The target was a YbaK/aminoacyl-tRNA synthetase-associated domain-containing protein from Cupriavidus. Its binding site ran across several strands and the adjoining helices and loops, combining a hydrophobic patch with polar and charged side chains. All structures and outcomes here were computed, and none was tested experimentally.

Target sequence: MISAQARHSLAHVLHRAVRSRLVLDAGDPCTITDAPPATGDAAGSVVVLTIASMGFRYMLFLRFGDDPATAGYYAATGDLRDALLERGNLCCGAINQDLGRHFPDLGMSTPYVLDAACLRHVDSLHPDHRADFDVVIGPAVHVAVTMCLFTRVPVDFHVAPDAEEATTDGELELF

Starting minibinder, 63 residues: DKLVEALYILSEFADMNPSDRKELLKKFVEKGFLDEDEAAFLSFADSDDFKQAVKNMVFSKLL

Predicted starting complex, target first:
Amino acid sequence: MISAQARHSLAHVLHRAVRSRLVLDAGDPCTITDAPPATGDAAGSVVVLTIASMGFRYMLFLRFGDDPATAGYYAATGDLRDALLERGNLCCGAINQDLGRHFPDLGMSTPYVLDAACLRHVDSLHPDHRADFDVVIGPAVHVAVTMCLFTRVPVDFHVAPDAEEATTDGELELF
Amino acid sequence: DKLVEALYILSEFADMNPSDRKELLKKFVEKGFLDEDEAAFLSFADSDDFKQAVKNMVFSKLL
């Protein structure tokens, strides 16, 4: 079981990691919006990482767009696959660091790649919590993000949203 | 324990051709290291990522 506070906190941790690690140029805007679960036939590849502890397992799925703008953004300096694995490693590493402030004894996997068709099977793994997000960076860079939590004990923790996550129209709500 | 057994079996599959991958997944389901849905999920790994994907799934479950 995962609390509503923990579900919100996981989203804030994820969004912070995305903004800090998947945005390569500091001036690029980054828009993160909720998305429905990816249950159709997704094309391409997904980078996968896992954070595990005695109390839970966290899985991160990063599906980078297969369009030229997204590929060019990340592969400007080398091999696309290696660049995307490195971005996944850095993103999940930031998540692991933030979660480590709240939970002891975390271990993070090295990244690997699956066919994106795997995303239609994620619910068959029976996660206790799943959230999907669409990430748009700059004018045309797209990343679809799925995170899953598999709990062995009740999970509850609090992380407030960053000021940048607060709506442009309103004040940041504090928990 | 199950983790040591799983890692030992995984180490015996040096070449991960499609037939060996299918057989390893089948064996892991029979031994209770994975369920059928996890095995289906892991079948989306190619040869370069398969051993790592299986190791990560099993390790995180048996931790």

The starting binder engaged the site mainly through its third and fourth helices. On helix 3, F41 sat among target M59, F61, L114, C118 and L125, while F44 lay against target D115, A117, C118 and H121. On helix 4, D49 formed a salt bridge with target R81, and Q52, A53 and N56 gathered around target Y112. Near the binder's C-terminus, S60 met target R57, and the backbones of binder S60 and K61 hydrogen-bonded to target R152. Each design was made from the running best, initially this sequence, and compared with it.

With A53R applied, predicted binding to the target was reduced. The alanine on binder helix 4 had rested against target Y112, whereas the arginine variant could not be placed reliably on the target. A long, charged side chain probably fitted poorly where a methyl group had met the aromatic ring. The starting design remained the running best.

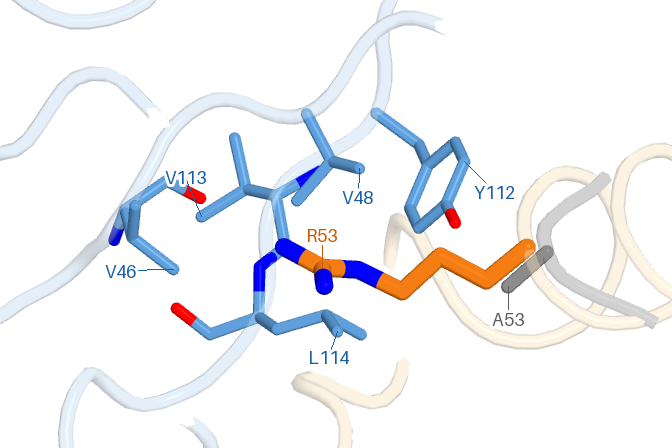
Binder swap A53R laid onto the earlier design's pose, with the old side chain in gray, the new one in orange and target residues including Y112, V113 and L114 in blue. Each close-up shows one of several predicted models, with close polar atoms joined by dashes; the text counts only contacts that most of the models share.

What the S60A variant did to predicted binding, relative to the running best, was improve it. The serine on helix 4 had hydrogen-bonded to target R57. Alanine gave up that bond but kept the packing against R57 and the backbone hydrogen bond to target R152. A hydroxyl may have gained too little here to repay its removal from water, and alanine also favors helical structure. S60A was carried forward.

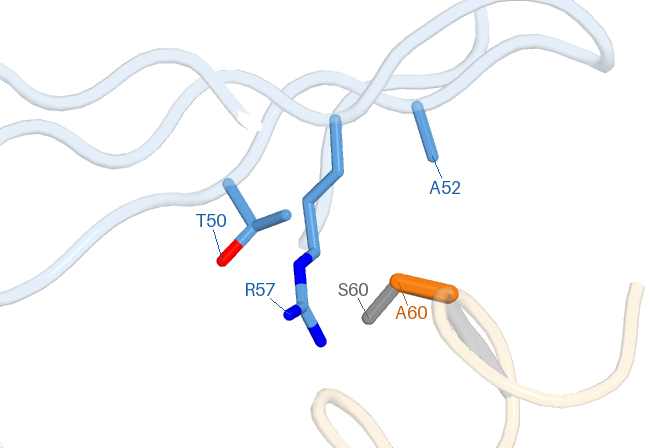
Binder swap S60A beside target T50, A52 and R57.

Our calculations indicated that M57Y+L63R favored complex formation with the target. On binder helix 4, methionine had only grazed target R57, while tyrosine settled against target M59. At the binder's tail, leucine had contacted target S53; arginine contacted both A52 and S53, hydrogen-bonded to the backbones of target A52 and D105, and bonded through its own backbone to target R152.

Elsewhere, binder N56 gained a hydrogen bond to target T110, and binder K61 came against target R57. Binder D49 and Q52 lost contact with target Y112, and D49 also lost its bond to the backbone of target V113. Fuller packing and a better anchored tail plausibly outweighed these losses, though neither swap could be credited alone. Both entered the running best.

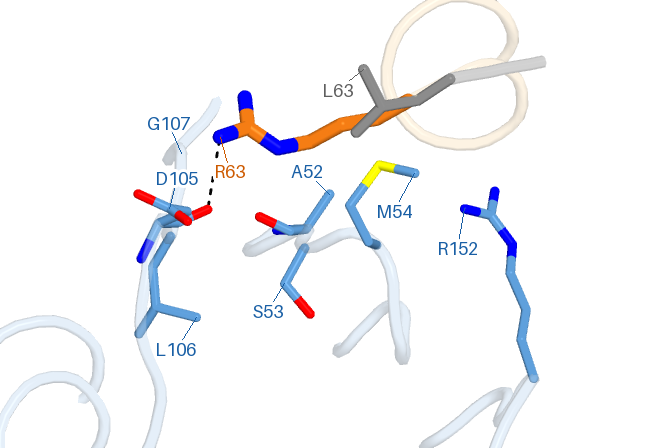
Binder swap L63R among target residues including A52, S53, D105 and R152.

With A40Q+Y57S applied, binding was predicted to fall sharply. Binder A40, on helix 3, had made only marginal contact with target H121, and binder Y57 had leaned on target M59. No dependable arrangement of the complex emerged. Removing the aromatic ring was a plausible cause, but the larger glutamine could also have contributed. Neither swap was kept.

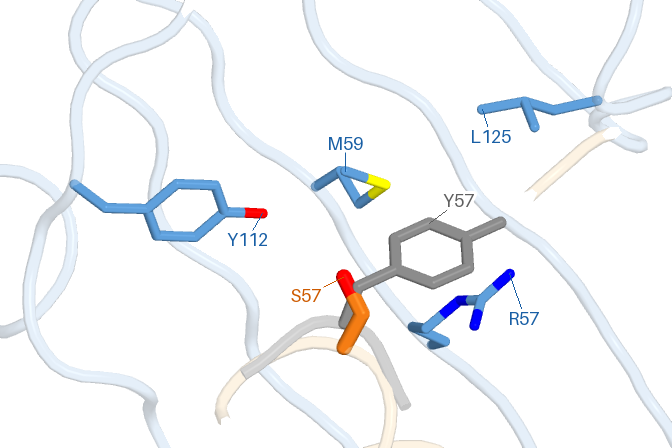
Binder swap Y57S with target R57, M59, Y112 and L125.

What the F44Y variant did to computed binding was essentially nothing. Tyrosine preserved this helix 3 position's backbone-to-backbone hydrogen bond with target D115 and its packing against D115, A117, C118 and H121. It added a hydrogen bond to target H121, which may simply have replaced one with water. The running best retained F44.

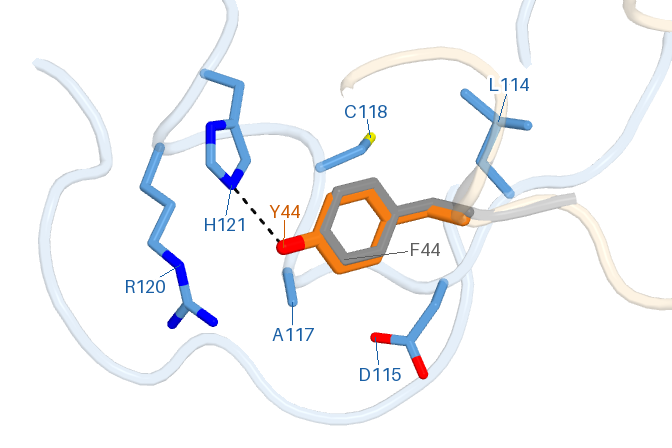
Binder swap F44Y near target D115, A117, C118 and H121.

Our calculations indicated that D49E strongly disfavored complex formation. The aspartate on helix 4 had formed a salt bridge with target R81, and with glutamate the binder's position became uncertain. Because the swap preserved the charge and added only a methylene group, the result suggested that side-chain reach and geometry mattered here. D49 stayed.

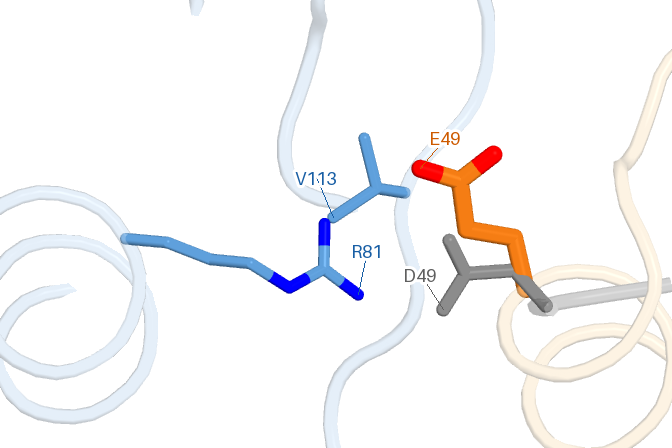
Binder swap D49E laid onto the earlier design's pose, with target R81 and V113.

With A53V+K61E applied, expected binding was greatly reduced, and no reliable complex was obtained. On binder helix 4, A53 had touched target Y112, while K61 had lain along target R57 and bonded through its backbone to target R152. Branched valine may have crowded the tyrosine or weakened the helix, but its effect could not be separated from the charge reversal. The pair was discarded.

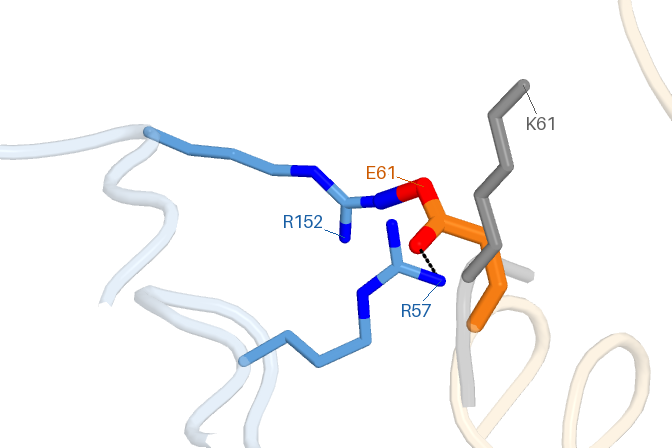
Binder swap K61E beside target R57 and R152.

Relative to the running best, the F44L variant did essentially nothing to predicted binding. Leucine kept the backbone bond to target D115 and the packing against D115, A117 and C118, but no longer reached target H121, which binder F41 now contacted. Binder A60 gained a backbone bond to target R152, while binder R63 lost its contact with target S53 and its bond to D105. An aromatic ring thus seemed dispensable if the side chain remained hydrophobic. The swap was not adopted.

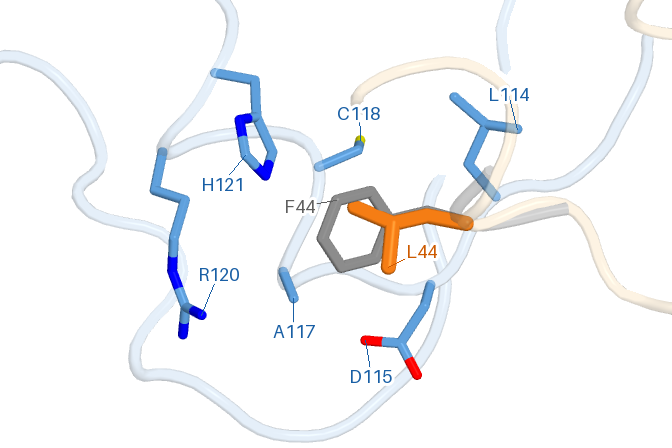
Binder swap F44L near target D115, A117, C118 and H121.

Our calculations indicated that F44Q+N56R heavily disfavored complex formation, leaving the binder without a well-defined placement. Binder F44 had covered the target surface around A117 and C118. Binder N56, on helix 4, had contacted target S109 and Y112 and hydrogen-bonded to the side chain and backbone of T110. Polar glutamine could have weakened the first patch, and bulky arginine could have disrupted the second. The running best was unchanged.

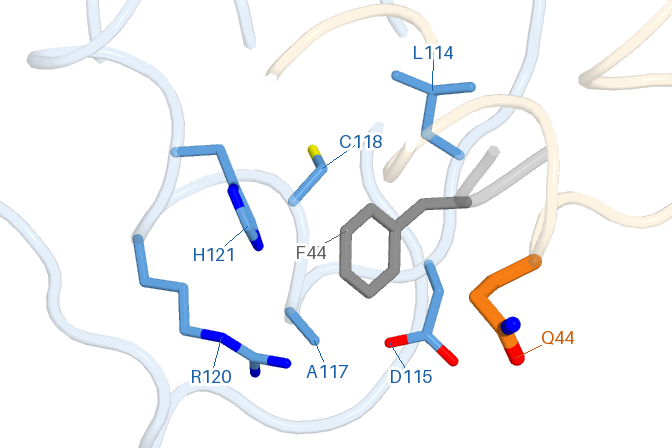
Binder swap F44Q laid onto the earlier design's pose, near target D115, A117, C118 and H121.

With N56E applied, modelled binding was enhanced. Glutamate maintained the contacts with target S109 and Y112 and the hydrogen bond to the T110 side chain, although the bond to the T110 backbone disappeared and binder R63 lost contact with target S53. These contacts did not explain the gain; one possibility was that a carboxylate made a better acceptor for the threonine hydroxyl. N56E joined S60A, M57Y and L63R in the running best.

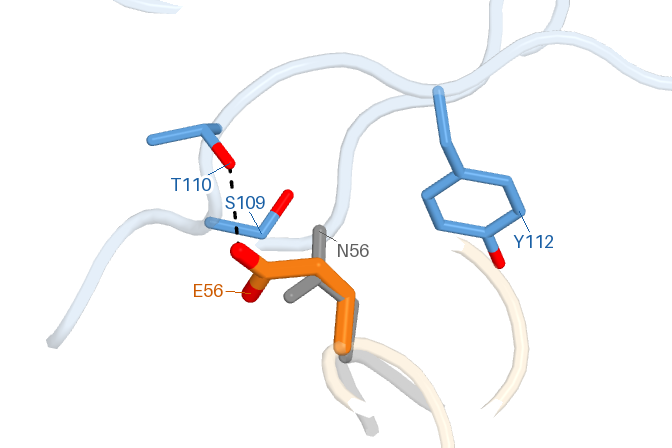
Binder swap N56E with target S109, T110 and Y112.

What F44Y did to predicted binding, now in a running best containing E56, was reduce it. Tyrosine again preserved the phenylalanine's contacts and added a hydrogen bond to target H121, and binder R63 regained contact with target S53. Nothing in these changes accounted for the decline, but the result suggested that a swap tolerated in one background could carry a cost in another. F44 was retained.

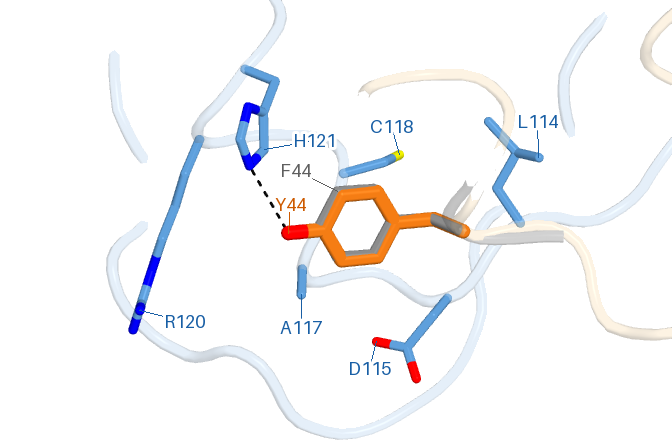
Binder swap F44Y alongside target D115, C118, R120 and H121.

Our calculations indicated that L42I strongly disfavored complex formation. This helix 3 leucine had scarcely reached target L114, yet its isomer yielded no trustworthy bound arrangement. Direct contacts offered little explanation. Isoleucine branches closer to the backbone and might have disturbed the helix or the binder's internal packing next to F41. The swap was dropped.

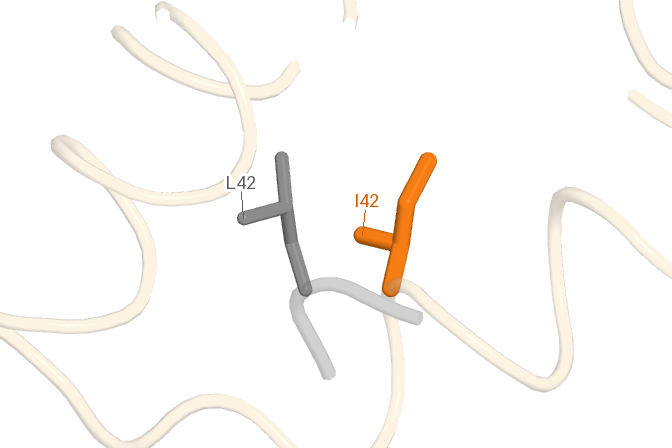
Binder swap L42I, with no target residue near enough to be drawn.

With D37S+A40I applied, binding was predicted to be roughly maintained. On binder helix 3, serine kept the aspartate's contact with target S124 and added a hydrogen bond to its backbone. Isoleucine reached target H121, where alanine had had no consistent partner. The added contacts either contributed little or were offset by other costs, and the design was not carried forward.

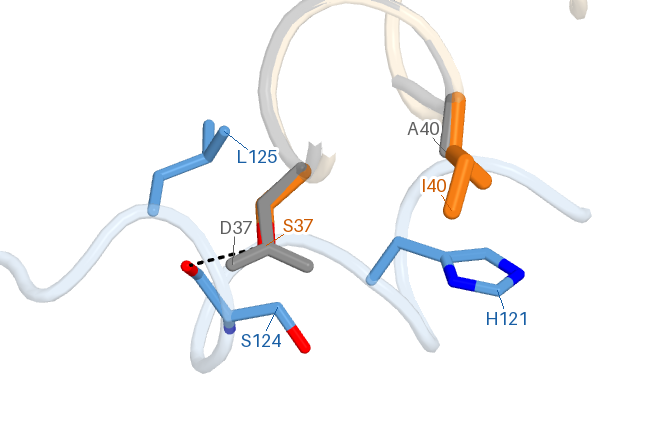
Binder swaps D37S+A40I with target H121, S124 and L125.

What the R63K variant did to computed binding was reduce it severely. In the running best, the terminal arginine lay against target A52 and hydrogen-bonded to its backbone; with lysine, the complex could not be modelled with confidence. Positive charge alone appeared insufficient, perhaps because arginine's longer reach and flat guanidinium group better suited the target backbone. R63 was kept.

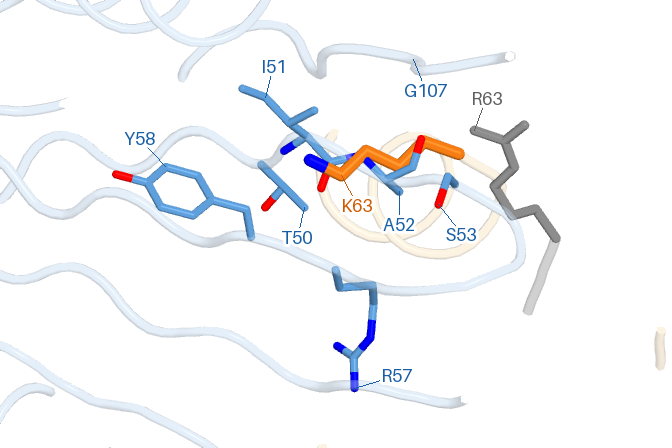
Binder swap R63K laid onto the earlier design's pose, near target A52, S53, R57 and G107.

Our calculations indicated that D37S+D49E greatly disfavored complex formation. Binder D37 had touched target S124 and binder D49 had paired with target R81, but the variant had no reliable placement from which to read new contacts. D49E was the likelier cause, since it had produced a similar loss alone. Both aspartates remained.

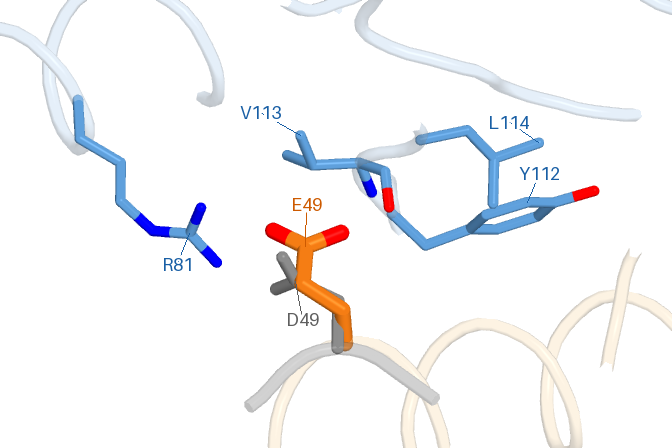
Binder swap D49E laid onto the earlier design's pose, with target R81, Y112, V113 and L114.

With D37S+F44Y applied, expected binding was reduced. Serine still contacted target S124, without the backbone bond seen alongside A40I. Tyrosine kept the phenylalanine's contacts and hydrogen-bonded to target R120 and H121. The contacts did not explain the loss, although it agreed with the result for F44Y alone in this background. Neither swap was adopted.

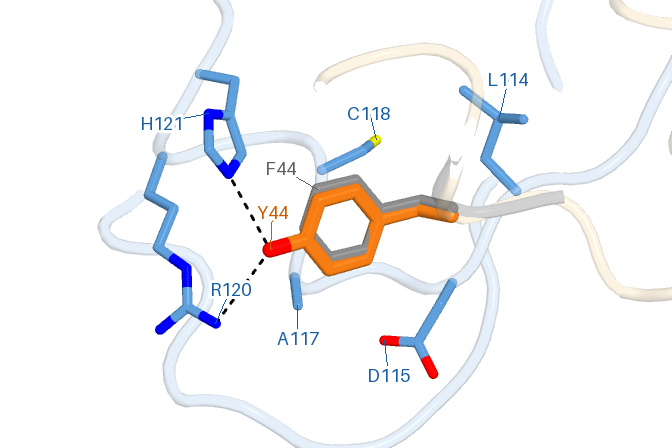
Binder swap F44Y among target residues including D115, A117, R120 and H121.

What the A60S+K61E variant did to predicted binding was reduce it substantially. On binder helix 4, serine kept the alanine's contact with target T50 but exchanged packing against target R57 for a hydrogen bond. Glutamate retained the lysine's contacts and added a salt bridge to that same arginine. Binder Y57 also came against target R57, while binder R63 lost its bond to the backbone of target A52. The new polar pairings may have come at the expense of the tail's anchoring, though the swaps were not separated here. Both were discarded.

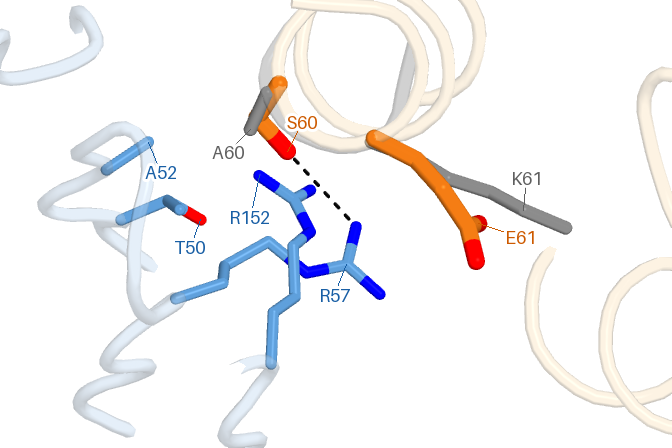
Binder swaps A60S+K61E with target T50, A52, R57 and R152.

The best design overall carried N56E+M57Y+S60A+L63R. It was predicted to bind far better than the starting design, and its interface was modelled with confidence.

Final sequence: DKLVEALYILSEFADMNPSDRKELLKKFVEKGFLDEDEAAFLSFADSDDFKQAVKEYVFAKLR

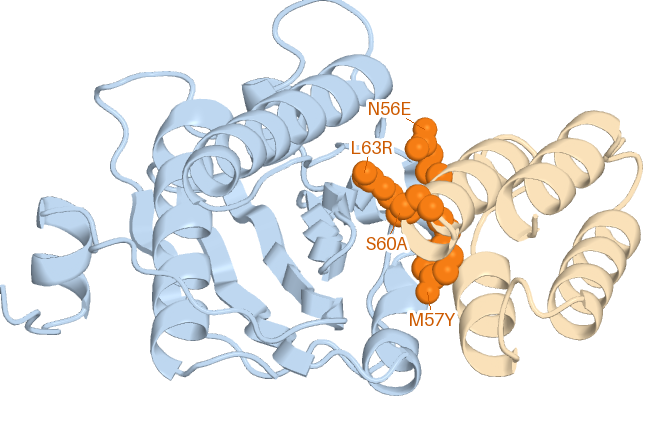
The whole final complex, with the target in pale blue, the binder in pale orange and the side chains that differ from the start as orange spheres.

Taken together, the predictions favored a binder with hydrophobic anchors on helix 3 and closely fitted side chains along helix 4. Binder F41, which was never varied, occupied the patch formed by target M59, F61, L114, C118 and L125. Binder position 44 accepted phenylalanine or leucine against target A117 and C118. On helix 4, the favored residues were aspartate at 49 for target R81, alanine at 53 against target Y112, glutamate at 56 for target T110, and alanine at 60 against target T50 and R57. Binder Y57 over target M59 and binder R63 at the backbone of target A52 were favored as a pair, with binder K61 retained beside target R57 and R152.

The predictions argued against bulk at binder position 53, tyrosine at 44 once E56 was present, and the seemingly conservative swaps L42I, D49E and R63K. Designs containing K61E, Y57S or F44Q+N56R also fared poorly, although those swaps were tested only in combination. Extra hydrogen bonds or salt bridges did not reliably improve predicted binding, which appeared to depend more on side chains whose length and shape fitted the site.